# Reading a nanobody interface with RlpA, swap by swap

Target, the endolytic peptidoglycan transglycosylase RlpA from Methylomonas: MKQRKSRWLVKTMLSVSLMSFCSISLAKVEKQKNEQTSDGGIASFYSDKLHGRATTSGETYDKYELTAAHKSLPMGTRLLVTNLKNNRSVIVKVNDRLQRPNKHIIDLSKKAAKELGFVHAGLTKVKIEILDIT

Starting binder, a 122-residue nanobody: EVQLVESGGGLVQPGRSLTLSCAASGFTVSTNSMGWYRQAPGKQRELVALIVGGLLDYADSVKGRFTISRDNAKNSIYLQMNSLRPEDTALYYCAKIVLPLPSQGGGPKYYWGQGTQVTVSS

The site lies mainly on RlpA's strands, where hydrophobic Leu80, Ile91, Ile130 and Leu131 sit among charged residues such as Arg78 and Asp132. Target loops add Ser38, Asp39 and Ile133. Numbering is sequential along each chain and follows no antibody scheme.

All structures and binding outcomes here are computed predictions, not measurements. Each step makes one swap in the template, meaning the best design so far.

## Step 1: A59Q

Q: Binder Ala59, in CDR2, only grazes target Arg78. How would you characterise the impact of A59Q on the bound state?

A: It is predicted to be destabilised, so the template stays. The variant has no reliable pose, and so faint an original contact does little to explain the loss.

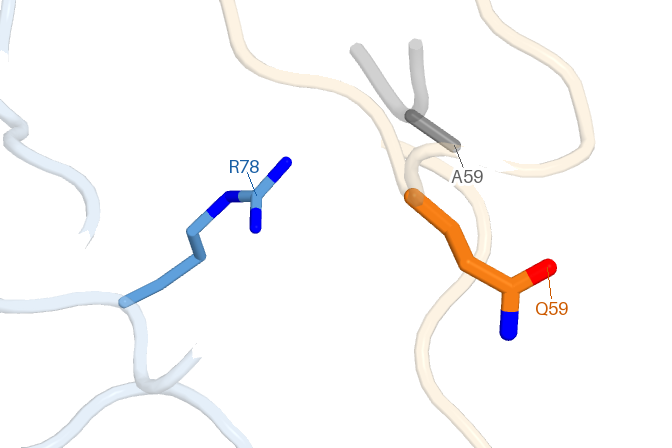
A59Q beside target Arg78, with the old side chain in gray, the new one in orange and the target in blue. Only one of the repeated predictions is pictured each time, with dashes for its possible hydrogen bonds; the text counts only contacts that most of the models share.

## Step 2: P108A

Q: Binder Pro108, in CDR3, rests against target Ile130, Leu131 and Asp132. Would P108A make a stronger or a weaker candidate?

A: Weaker, the prediction suggests, and the swap is dropped. Alanine's contacts are uncertain, but removing the ring may cost both packing and loop stiffness.

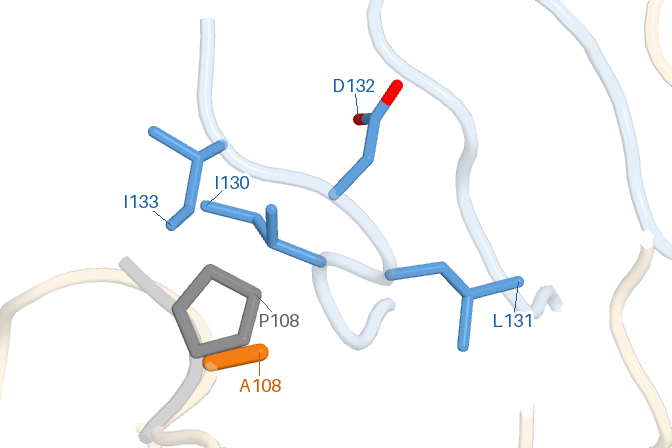
P108A laid onto the template's pose, with target Ile130, Leu131, Asp132 and Ile133.

## Step 3: Y58H

Q: Binder Tyr58, in CDR2, hydrogen-bonds through its backbone to target Arg78. Is binding impaired by Y58H?

A: Yes, predicted binding is impaired, and tyrosine stays. No dependable pose emerges. Histidine offers the same backbone atoms, so that bond alone does not explain the result.

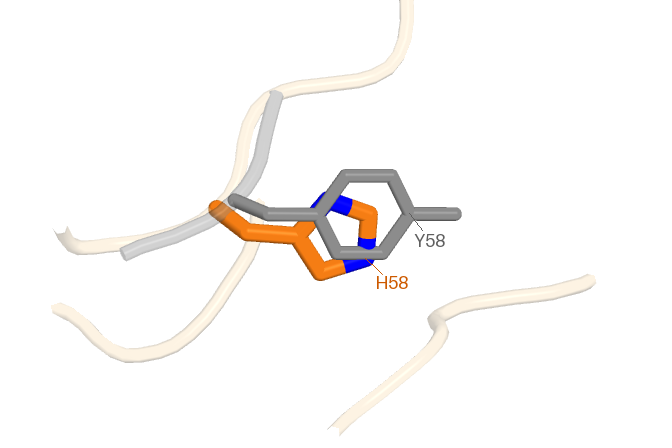
Y58H, with no target residue near enough to draw.

## Step 4: A59Y

Q: A59Y puts an aromatic ring where binder Ala59 brushes target Arg78. Which binds more tightly, the variant or the template?

A: The template is predicted to, and is kept. The variant cannot be placed with confidence. Since glutamine also loses, this position may have little room for larger side chains.

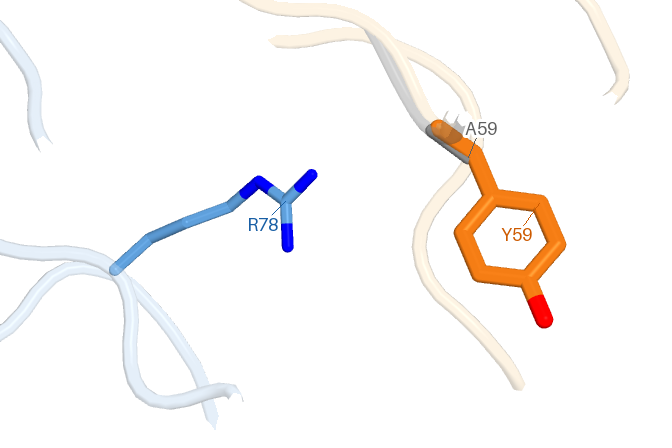
A59Y overlaid on the template's pose, beside target Arg78.

## Step 5: L55Y

Q: Binder Leu55, in CDR2, lies against the target strand at Ser89, Val90 and Ile91. How does L55Y affect the bound state?

A: The modelled bound state is greatly destabilised, so leucine stays. Tyrosine's placement is unresolved; its broad ring may fit poorly against this strand.

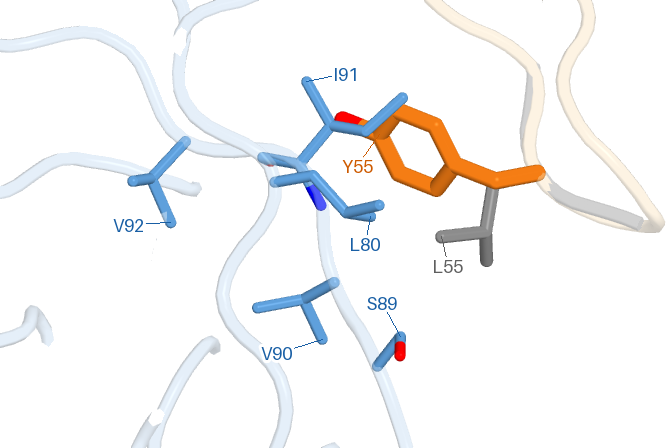
L55Y laid onto the template's pose, near target Leu80 and Ser89 to Val92.

## Step 6: P108W

Q: P108W puts tryptophan where binder Pro108 meets target Ile130, Leu131 and Asp132. Is this a stronger or a weaker candidate?

A: Far weaker, by prediction, and it is discarded. No trustworthy pose is found. Tryptophan, like alanine, removes proline's constraint, and its bulk may add crowding.

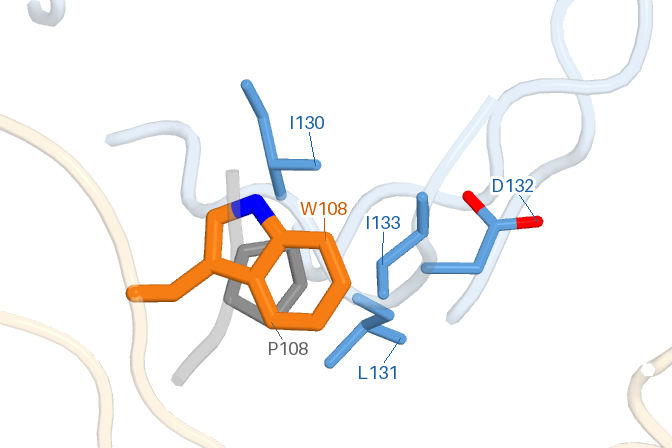
P108W overlaid on the template's pose, with target Ile130 to Ile133.

## Step 7: S103E

Q: The backbone of binder Ser103, in CDR3, hydrogen-bonds to target Asp39. Is binding impaired by S103E?

A: Yes, it is predicted to be impaired, and serine remains. The new contacts are uncertain, but glutamate plausibly brings a repelling negative charge close to Asp39.

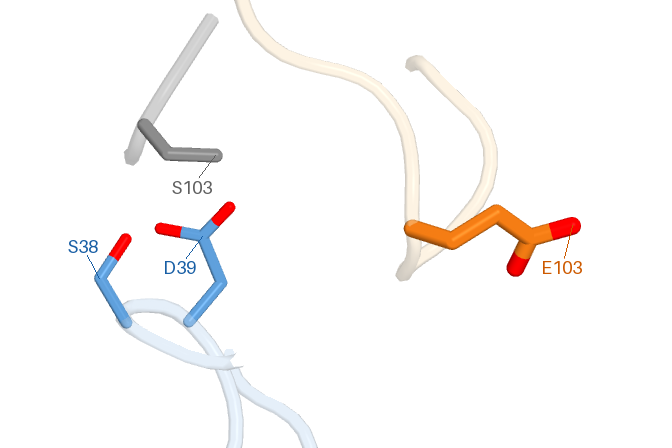
S103E laid onto the template's pose, beside target Ser38 and Asp39.

## Step 8: L99R

Q: Binder Leu99, in CDR3, contacts target Glu129 and Leu131. Compare L99R with the template: which binds more tightly?

A: The template, by a wide predicted margin, so it stands. Arginine could in principle pair with Glu129, but no convincing pose appears. Placing a charge against hydrophobic Leu131 may cost too much.

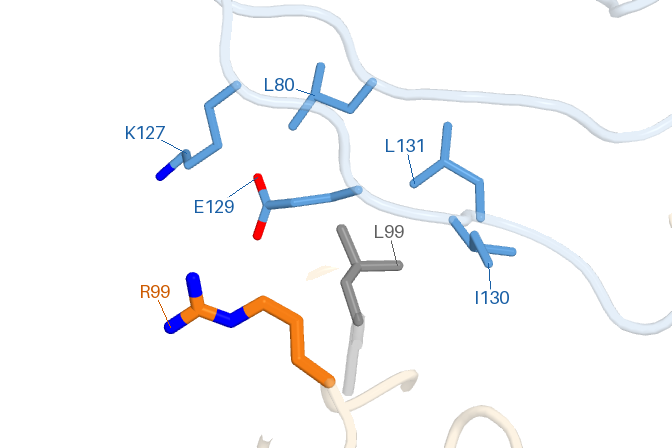
L99R overlaid on the template's pose, near target Leu80, Lys127, Glu129 and Leu131.

## Step 9: L55F

Q: L55F replaces binder Leu55, against target Ser89, Val90 and Ile91, with a nonpolar ring. How would you characterise its impact on the bound state?

A: The computed bound state is strongly destabilised, and the template is unchanged. The pose is again uncertain. Phenylalanine lacks tyrosine's hydroxyl, which points to the ring's size or shape as their shared problem.

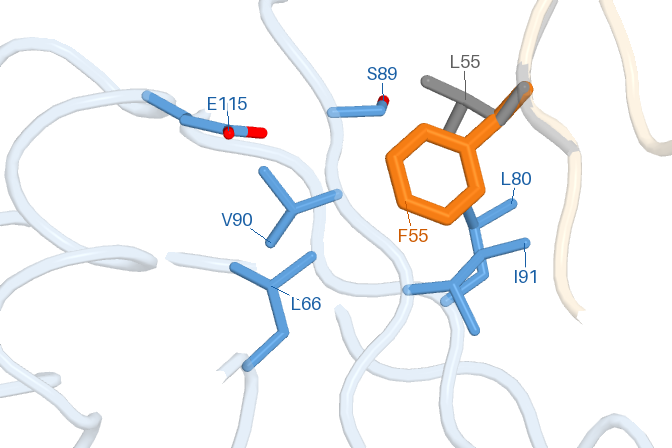
L55F laid onto the template's pose, with target residues including Leu80, Ser89, Val90 and Ile91.

## Step 10: L55D

Q: L55D puts a short, acidic side chain where binder Leu55 touches target Ser89, Val90 and Ile91. Would the candidate be stronger or weaker?

A: Much weaker, the prediction says, and it is set aside. Aspartate has no well-defined placement. It probably gives up hydrophobic packing, and its charge would be costly to bury.

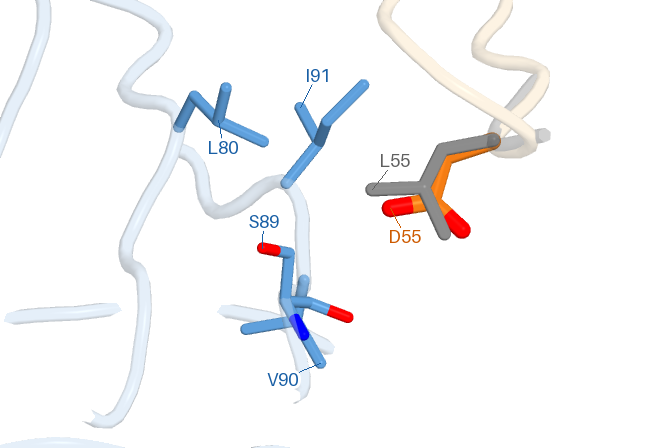
L55D overlaid on the template's pose, near target Leu80, Ser89, Val90 and Ile91.

## Step 11: Y58D

Q: Y58D makes binder Tyr58 acidic, next to its backbone bond with target Arg78. Is binding impaired?

A: Yes, modelled binding is impaired, and the template holds. No reliable pose supports a new salt bridge. With histidine also losing, tyrosine may help support the nanobody's own local structure.

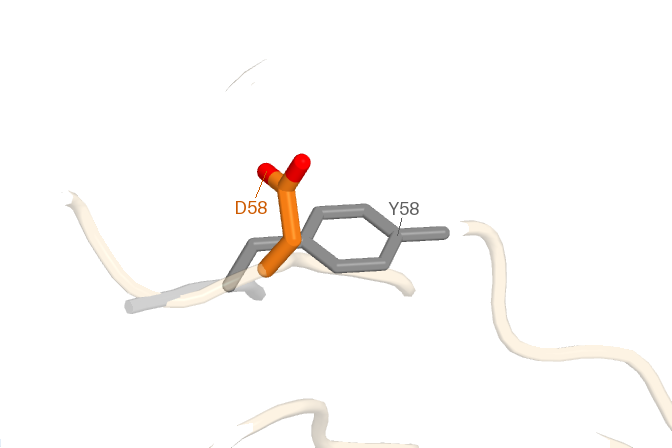
Y58D laid onto the template's pose, with no target residue close enough to show.

## Step 12: L55I

Q: L55I exchanges binder Leu55, on target Ser89, Val90 and Ile91, for an isomer that branches nearer the backbone. Which binds more tightly, variant or template?

A: The variant is predicted to, and it becomes the template. Ile55 keeps the same partners, but the pose shifts. Binder Ile97 and Leu99 reach target Ile133, and Leu99 also meets target Leu80. Meanwhile binder Leu50 leaves target Leu131, binder Asp57 leaves target Ile91, and binder Tyr58 loses its bond to target Arg78.

Unlike the rings or aspartate, isoleucine preserves leucine's size and aliphatic character. Its branching may seat the whole nanobody more favorably.

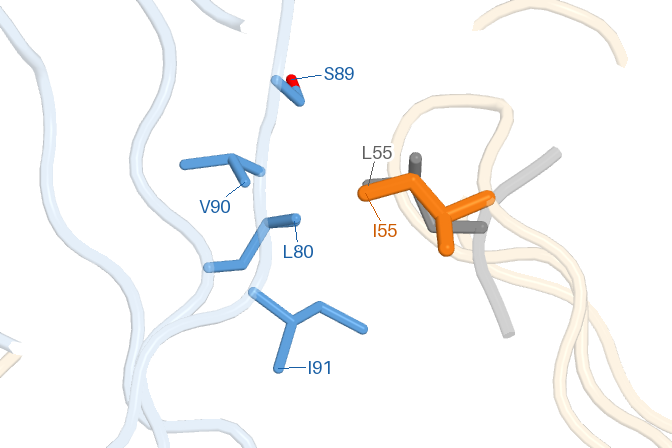
L55I with target Leu80, Ser89, Val90 and Ile91.

## Step 13: P100V

Q: Binder Pro100, in CDR3, leans on target Ile130, and their backbones share a hydrogen bond. What does P100V do to the bound state?

A: It is greatly stabilised in the prediction, and the swap joins the template. Val100 keeps both interactions. In the binder's framework, Tyr37 gains packing and a hydrogen bond with target Asp132, and Leu47 meets target Arg78. Binder Leu50, Ile97 and Leu99 all release target Ile133.

Valine favors an extended backbone and may pair more comfortably with the target strand, though the unchanged local contacts do not explain so large a gain.

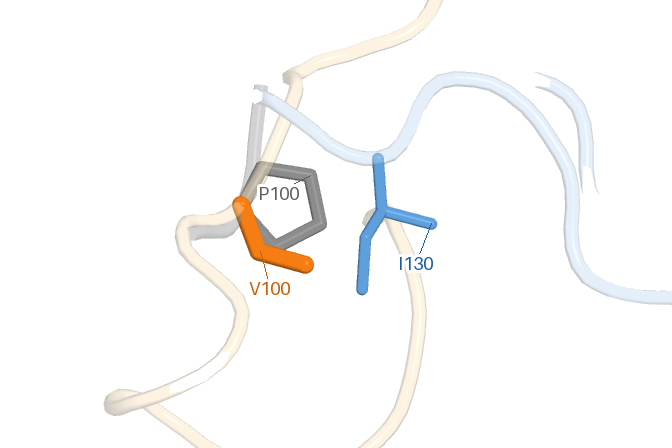
P100V beside target Ile130.

## Step 14: P102R

Q: Binder Pro102, in CDR3, nestles against target Ser38, Asp39, Ile128 and Ile130. Would P102R make a stronger or a weaker candidate?

A: Weaker, as modelled, so proline stays. Arg102 touches target Leu73 instead, forming no salt bridge with Asp39. Binder Tyr110 gains a hydrogen bond to the backbone of target Leu131, but binder Leu99 loses target Leu80 and Ile130, and binder Ser103 loses its bond to Asp39. Compact proline probably holds this stretch between the target's loop and strand.

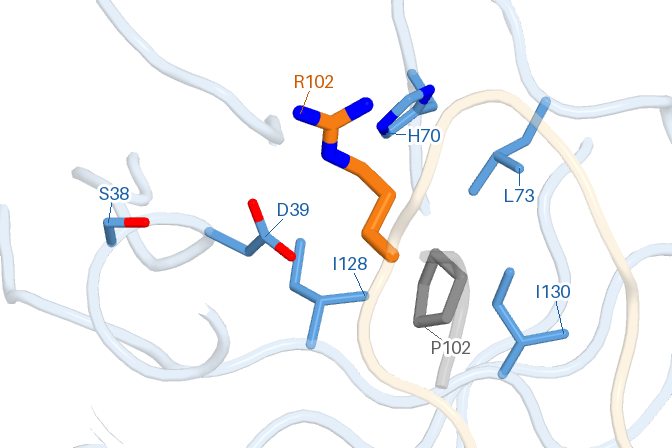
P102R with target Ser38, Asp39, His70, Leu73, Ile128 and Ile130.

## Step 15: L99P

Q: Binder Leu99 now touches target Leu80, Glu129, Ile130 and Leu131. Is binding impaired by L99P?

A: Not at all; predicted binding is enhanced, and the swap is carried forward. Pro99 touches only Leu131, so added packing is not the explanation. Proline may hold CDR3 in a suitable shape while, unlike arginine, keeping the position nonpolar.

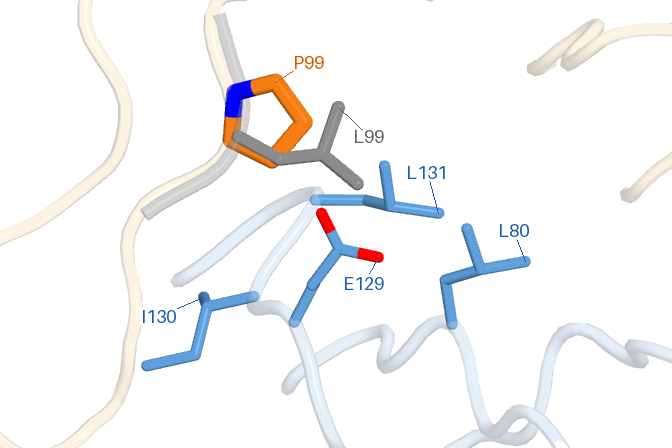
L99P with target Leu80, Glu129, Ile130 and Leu131.

## Step 16: P108A

Q: In the current template, binder Pro108 sits against target Ile130 and Leu131. Compare P108A with this template: which binds more tightly?

A: The template, by a large computed margin, and it is retained. Ala108 keeps Leu131, loses Ile130 and gains a backbone-to-backbone hydrogen bond with target Asp132. The pose shifts: binder Val52 meets target Leu80, but binder Tyr37 and Leu47 lose their hold on Asp132. Proline may set the loop geometry that allows those framework contacts.

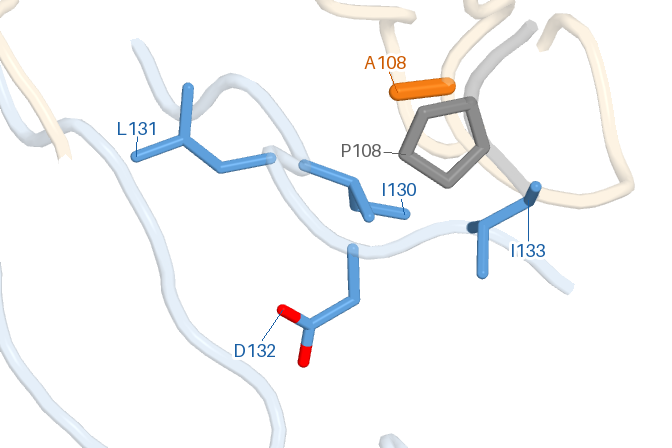
P108A with target Ile130, Leu131, Asp132 and Ile133.

## The resulting design: L55I+P100V+L99P

The best design has a confidently modelled interface and is predicted to bind far better than the starting nanobody.

Its sequence: EVQLVESGGGLVQPGRSLTLSCAASGFTVSTNSMGWYRQAPGKQRELVALIVGGILDYADSVKGRFTISRDNAKNSIYLQMNSLRPEDTALYYCAKIVPVLPSQGGGPKYYWGQGTQVTVSS

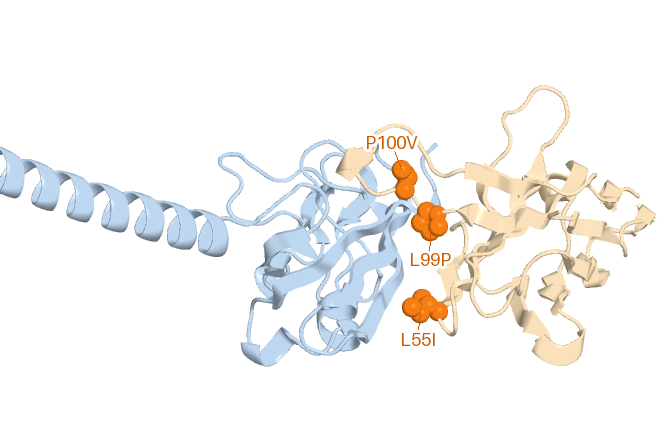
The whole final complex, with the target pale blue, the binder pale orange and the side chains changed by L55I+P100V+L99P as orange spheres.

## What this target wants from a binder

The predictions favor compact, nonpolar side chains against RlpA's strands. In CDR2, that means isoleucine at 55 on target Ser89 to Ile91, with binder Leu50 and Val52 covering target Ile91 and Leu131. In CDR3, it means valine at 100, backbone-paired with target Ile130, and prolines at 99, 102 and 108. Proline's value depends on position, since valine does far better at 100.

Polar contacts complete the modelled interface. Binder Tyr37 and Tyr110 hydrogen-bond to target Asp132, and binder Ser103 to target Asp39. Binder Asp57, Asp60 and Lys63 form salt bridges with target Arg78, Lys93 and Glu65 respectively, although no swap tests these bridges.

In the binder, the predictions disfavor aromatic rings or aspartate at 55, arginine at 99 or 102, glutamate at 103, and alanine or tryptophan at 108. They also favor keeping tyrosine at 58 and a small side chain at 59.